# Nanobody substitutions against a Bacillus acyl carrier protein

Target, acyl carrier protein from Bacillus: MTNVTGTKFTYEQVQDVIITVIKEEASVDEVALDATLQDLDVDSLLFAEIMIVLQDEFDQELEVEEHLNPKESKPTVNDMVKAVYTCLQV

Starting nanobody (numbered sequentially, not by an antibody scheme): EVQLVESGGRLVRTGGSLRLSCAASGRTSSISRVGWFRQAPGKEREVVAAIKRYSGIEWHADFVKGRFTISRDNAKNTVYLQMNSLKPEDTAVYYCAAEDRYDRNGIYIYWGQGTQVTVSS

The predicted pose of the binder on its target:
Amino acid sequence: MTNVTGTKFTYEQVQDVIITVIKEEASVDEVALDATLQDLDVDSLLFAEIMIVLQDEFDQELEVEEHLNPKESKPTVNDMVKAVYTCLQV
Amino acid sequence: EVQLVESGGRLVRTGGSLRLSCAASGRTSSISRVGWFRQAPGKEREVVAAIKRYSGIEWHADFVKGRFTISRDNAKNTVYLQMNSLKPEDTAVYYCAAEDRYDRNGIYIYWGQGTQVTVSS
């Protein structure tokens, strides 16, 4: 399998995919990076659905809870992007 | 429902170029991957290239190495196949097909009617 950059995704590519998936799955027109998932009405069920889409798109498991800041009670979209990006670097 | 319609197939000379289009309509949000397939007379249908809807991860078969490029325009729900340096063995009916994200088998379940590509010497 060959993507445009070969074997790795840039942070910006991961960000763009995640924003697009959130827009589609949460039915929102705009996704700000500093918006919390709660602000976008992303509950635990919808979050699980979004993660299924992302794991399918990237063809790997994304255990994002291992990469989220444990002291943050309200993760933002940017927090999610960082966590997914980190999962993809291994 | 998802409906797929291919277009752009025609007669071209060896060494020529052609771009195929695959327009999707209906419940397109369920599409996870779109692929191009081809079938020459008397041969098995074979995958040519595929692309993931959101990530844009591409795959190209070895036999089209460097000659064909798959791409997408999600705003138009359209996937393209740019075919360069065409050879007579590329003569086939080309099909667009899509996988449904929620189909557990990962099988291409939506298919277009096909578009004929003929490469003359």

Nothing was measured; all structures and effects on binding were computed predictions.

## Trial 1: E58→M and Y102→W

The binder's E58, in CDR2, rested against target V4, and its Y102, in CDR3, grazed target E25. After both substitutions, the binder showed a predicted gain in affinity and became the parent, the best design so far and the basis for further changes. M58 only brushed target N3 and T5, while W102 lay against the helical target residues I52 and V53. Covering that hydrophobic patch may have helped, as may removing an acid near an acidic target.

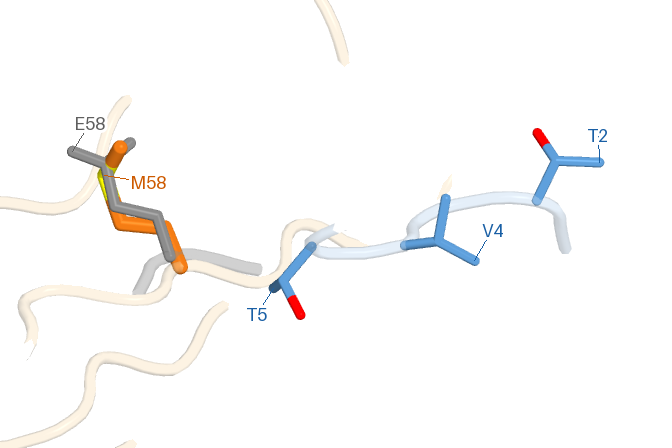
E58→M near target T2, V4 and T5, with the old side chain gray, the new one orange and target residues blue. The close-ups each come from a single predicted structure, whose polar contacts are dashed; only those that persist from model to model count as bonds in the text.

## Trial 2: Y54→L

In CDR2, Y54 contacted target T20, V21, E24, V53 and E57, with a backbone hydrogen bond to E57. Predicted affinity improved greatly, and this design became the parent. L54 kept the hydrogen bond and settled against target V17, T20 and E57. Binder S29 also reached target E24, and binder S55 reached target F9. The smaller aliphatic side chain probably fitted better between the target's helices, letting its neighbors approach.

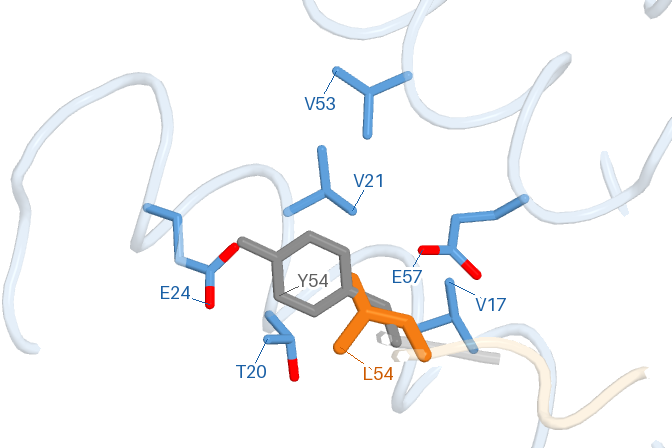
Y54→L with target V17, T20, V21, E24, V53 and E57.

## Trial 3: R53→D and G56→T

The parent's R53 formed a salt bridge with target E24, while G56, also in CDR2, had no stable contact. Modelled engagement of the target fell sharply, and the parent was kept. The variant could not be placed reliably. Aspartate may have repelled target E24, or threonine may have strained a turn suited to glycine.

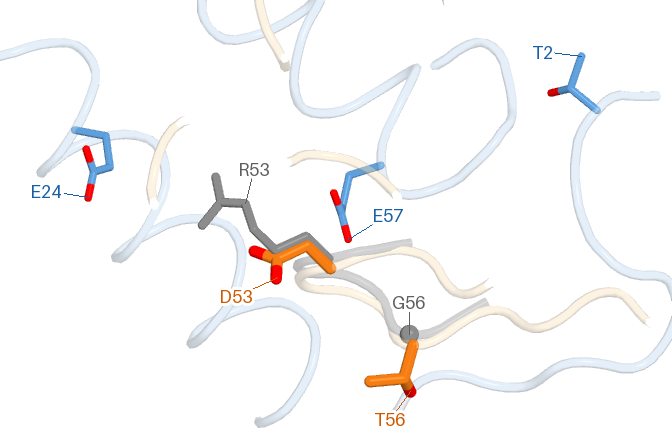
R53→D and G56→T with target T2, E24 and E57.

## Trial 4: R53→M and W102→R

Binder R53 paired with target E24, and binder W102 leaned on target V53. With these substitutions, the modelled complex seemed far more loosely bound, so neither was kept. The pose shifted: M53 merely skimmed target E57, R102 found no lasting partner, and binder R101 lost its salt bridge to target E57. A new bridge from binder R104 to target E25 apparently could not offset these losses.

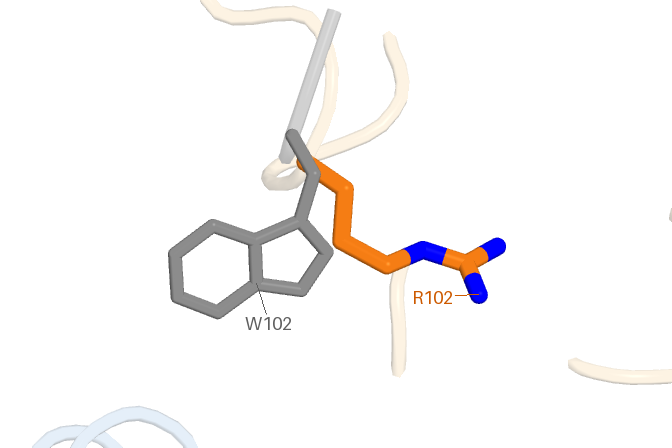
W102→R, with the old binder laid onto the new pose and no target residue close enough to draw.

## Trial 5: S29→H and L54→N

S29, in CDR1, touched target E24, and binder L54 sat against target V17, T20 and E57. In predicted binding, the variant was far inferior to the parent and was dropped. No dependable pose emerged. A polar amide was probably a poor match for leucine's partly hydrophobic site, though histidine's bulk could also have interfered.

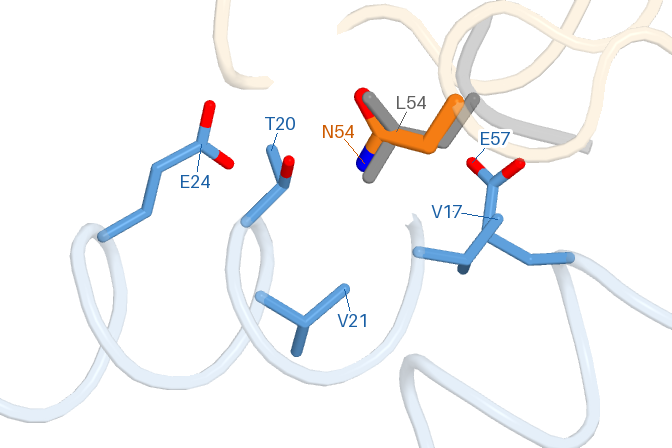
L54→N with target V17, T20, V21, E24 and E57.

## Trial 6: I57→V and R101→S

I57, in CDR2, lay against target F9 and F58; R101, in CDR3, contacted target V53 and bridged to target E57. The main prediction was a much weaker interaction, and the parent stood. V57 still reached both phenylalanines, but S101 had no steady contact. Binder W102 left target V53, and binder E99 came close to the like-charged target D56. Losing the long, positive arginine was the likelier cause.

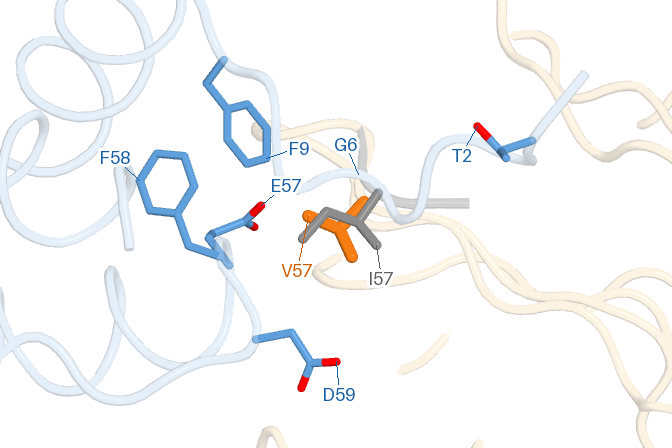
I57→V with target T2, G6, F9, E57, F58 and D59.

## Trial 7: T28→I and W102→Y

T28, in CDR1, had no regular contact, and binder W102 rested on target V53. After these substitutions, the binder gained predicted affinity and became the parent. I28 made no stable contact either, but the restored Y102 lay against target E25 and hydrogen-bonded to it. Binder R101 traded its bridge to target E57 for bridges to E24 and E25. This polar network may have explained the gain, although an indirect effect of I28 could not be excluded.

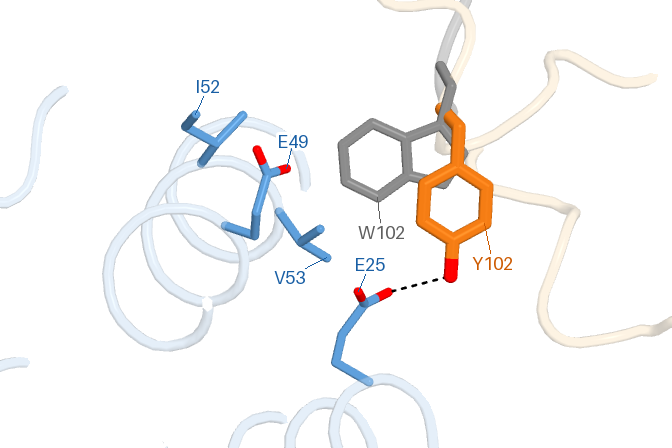
W102→Y with target E25, E49, I52 and V53.

## Trial 8: R53→N and Y102→K

Binder R53 bridged to target E24, and binder Y102 hydrogen-bonded to target E25. Computed affinity declined steeply, leaving the parent in place. N53 only grazed target E57, and K102 scarcely met target E25. Binder S29 lost target E24, and binder R101 lost its bridge to target E25. The added lysine apparently could not preserve the hold on this acidic pair.

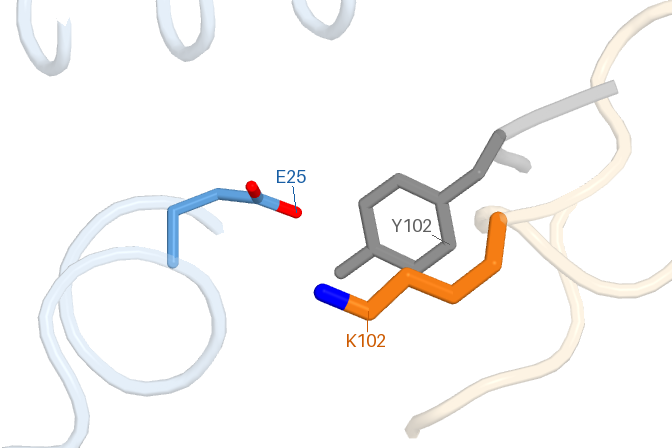
Y102→K with target E25.

## Trial 9: R53→F and L54→F

In the parent, R53 paired with target E24 while L54 nestled against target V17, T20 and E57. Predicted target engagement was greatly reduced, and both substitutions were discarded. With no trustworthy pose, contacts offered no explanation. The adjacent rings may have crowded the helix while also removing a useful charge.

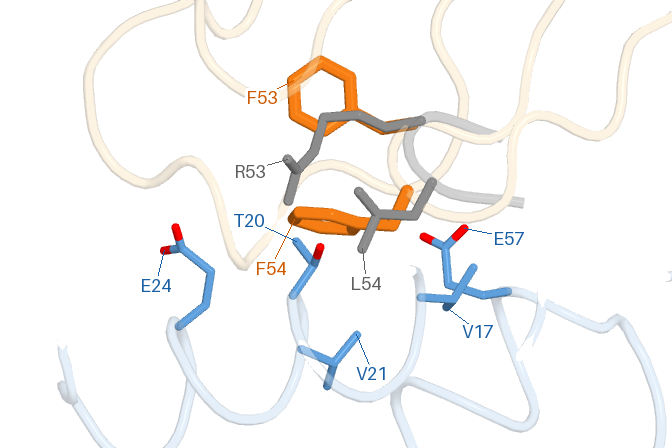
L54→F and R53→F with target V17, T20, V21, E24 and E57.

## Trial 10: R53→K and M58→N

Binder R53 held its salt bridge to target E24, and binder M58 lightly touched target N3. With this pair, the complex was predicted to be much more loosely bound, so the parent remained. N58 gained a hydrogen bond to target T5, but K53 missed target E24 and only brushed E57. Binder R101 swapped target E25 for E57. Charge alone seemed insufficient at position 53, perhaps because lysine lacks arginine's reach and forked hydrogen-bonding group.

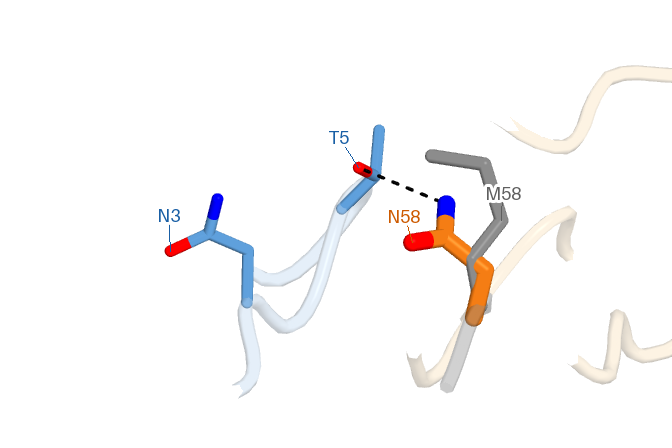
M58→N with target N3 and T5.

## Trial 11: L54→W

Binder L54 occupied the site formed by target V17, T20 and E57. In terms of predicted binding, tryptophan made the binder far inferior to the parent, and it was rejected. No convincing pose was found. As a lone substitution, it suggested that the site had too little room for a large ring, consistent with leucine's earlier advantage over tyrosine.

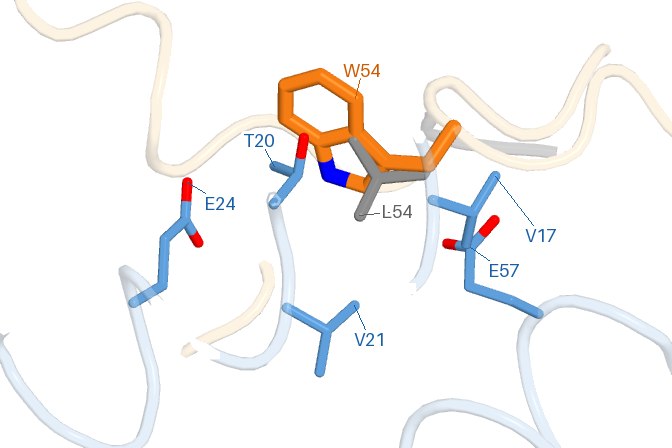
L54→W with target V17, T20, V21, E24 and E57.

## Trial 12: R53→H

Here only binder R53, the partner of target E24, was replaced. The key result was a greatly weakened interaction in the prediction, and arginine stayed. H53 made only glancing contact with target E57. Binder S29 and R101 both lost target E24, and binder S55 lost a hydrogen bond to target E57, although R101 gained a bridge there. Arginine probably anchored the surrounding contacts in a way that the shorter, mostly neutral histidine could not.

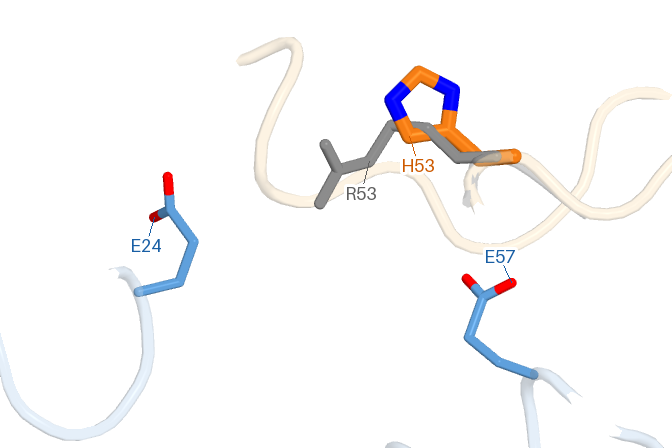
R53→H with target E24 and E57.

## Trial 13: S55→D

S55, in CDR2, was tucked against target F9, E57 and F58, hydrogen-bonding to both the backbone and side chain of E57. After the substitution, the binder showed a large loss in predicted affinity and was set aside. D55 kept target F9 and its own backbone hydrogen bond, but put a negative charge beside target E57. The pose moved, and binder K52 lost its salt bridge and hydrogen bond to target D56. Repulsion likely displaced the loop.

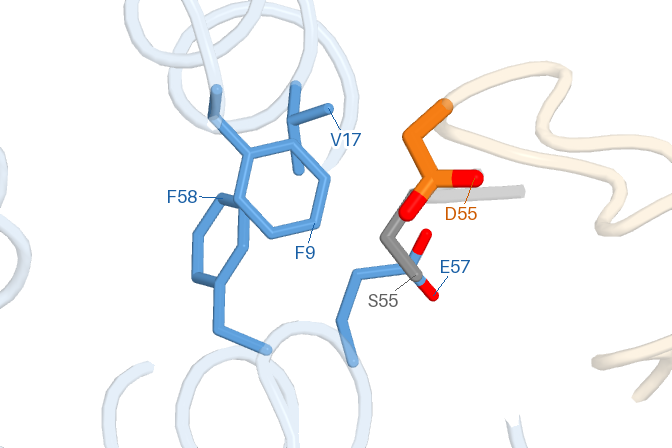
S55→D with target F9, V17, E57 and F58.

## Trial 14: L54→Y and S55→N

Binder L54 touched target V17 and T20, binder S55 touched target F9 and F58, and both hydrogen-bonded to target E57. Expected affinity dropped far below that of the parent, which was retained. The variant's position on the target was uncertain. Tyrosine had already fared worse than leucine, and asparagine may have added crowding where serine had fitted.

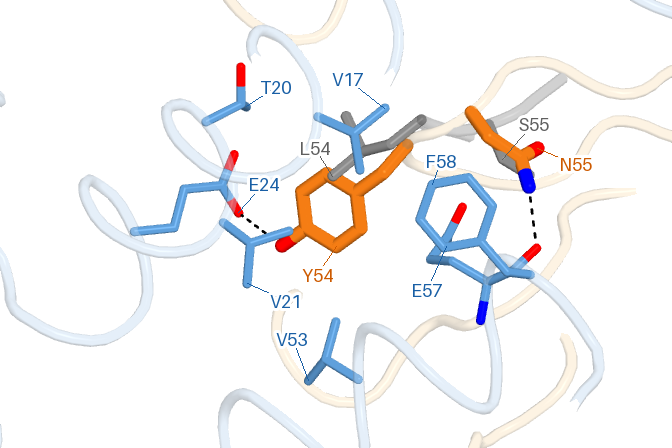
L54→Y and S55→N with target V17, T20, V21, E24, V53, E57 and F58.

## Trial 15: L54→I and I57→E

Binder L54 met target V17, T20 and E57, while binder I57 covered target F9 and F58. The computed effect on target engagement was a large reduction, and neither substitution was carried forward. In a shifted pose, I54 preserved leucine's contacts and added target V21. The binder's new E57 left both phenylalanines and lay near the acidic target D59, while binder W59 lost target M1. Placing a charge at a hydrophobic contact was the more plausible cause.

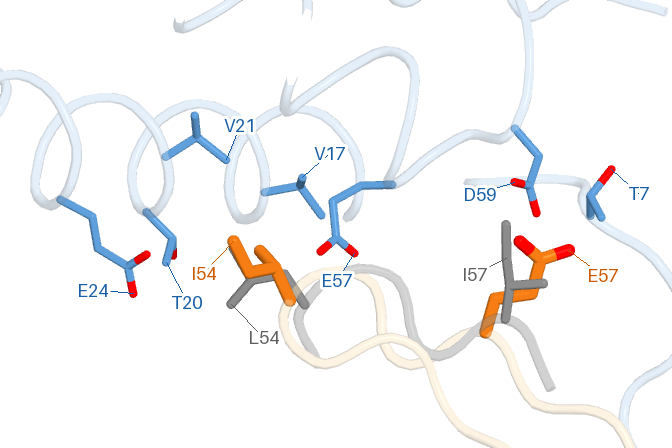
L54→I and I57→E with target T7, V17, T20, V21, E24, E57 and D59.

## Trial 16: L54→V and Y102→K

Binder L54 rested against target V17, T20 and E57, and binder Y102 hydrogen-bonded to target E25. With these substitutions, the modelled complex seemed about as tightly bound, and the parent was unchanged. V54 reproduced leucine's contacts, whereas K102 had no settled partner and binder S55 lost target F58. Unless opposing effects cancelled, valine was an adequate substitute and the tyrosine was dispensable. That also pointed to R53→N as the main liability in trial 8.

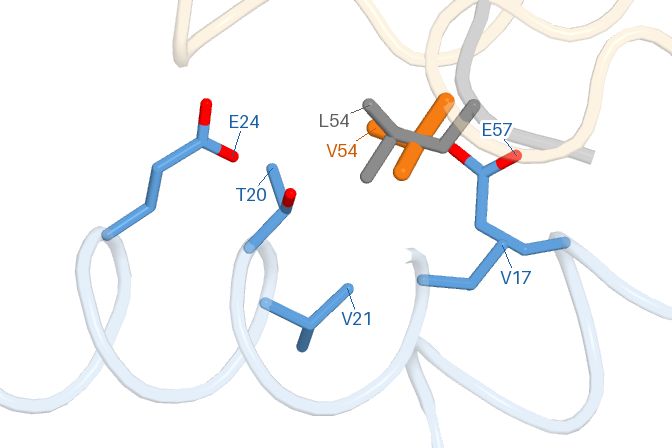
L54→V with target V17, T20, V21, E24 and E57.

## Trial 17: M58→T and R101→H

Binder M58 grazed target N3, and binder R101 bridged to target E24 and E25 while lying on V53. For predicted binding, the variant was inferior to the parent and was not adopted. T58 skimmed target T2 and V4, and binder W59 lost target M1. H101 contacted target V53 and E57 and hydrogen-bonded to D56, which probably replaced the salt bridges only in part, though neither substitution was tested alone.

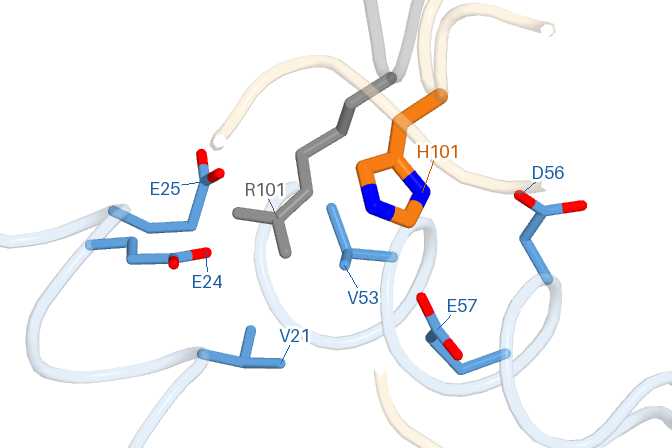
R101→H with target V21, E24, E25, V53, D56 and E57.

## Final design: T28→I, Y54→L and E58→M

The best design came from trial 7 and was predicted to bind far better than the start, with a confidently modelled interface. Binder position 102 had returned to tyrosine.

Final sequence: EVQLVESGGRLVRTGGSLRLSCAASGRISSISRVGWFRQAPGKEREVVAAIKRLSGIMWHADFVKGRFTISRDNAKNTVYLQMNSLKPEDTAVYYCAAEDRYDRNGIYIYWGQGTQVTVSS

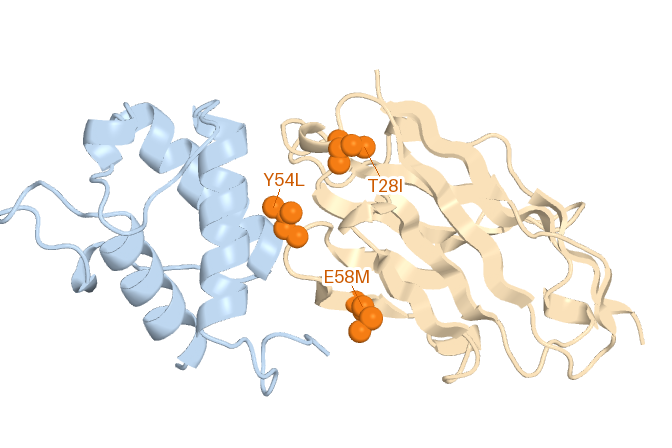
The whole final complex, with the target pale blue, the binder pale orange and side chains that differ from the start as orange spheres.

## What the predictions favored

CDR2 carried most of the interface. The predictions favored arginine at binder position 53 for target E24, a compact aliphatic residue at 54 (leucine, possibly valine) for target V17 and T20, serine at 55 for hydrogen bonds to target E57, and a hydrophobic residue at 57 for target F9 and F58. Binder K52 paired with target D56 but was never varied.

In CDR3, they favored arginine at 101 for target E24 and E25, while the unvaried R104 bridged to target E49. Binder position 102 appeared more tolerant, and the contributions of I28 and M58 were never isolated.

The changes to avoid in the binder were replacing R53, putting an aromatic ring at 54 and introducing an acid at 55. Paired substitutions also argued, less directly, against even lysine at 53, asparagine at 54 or 55, an acid at 57 and the loss of R101.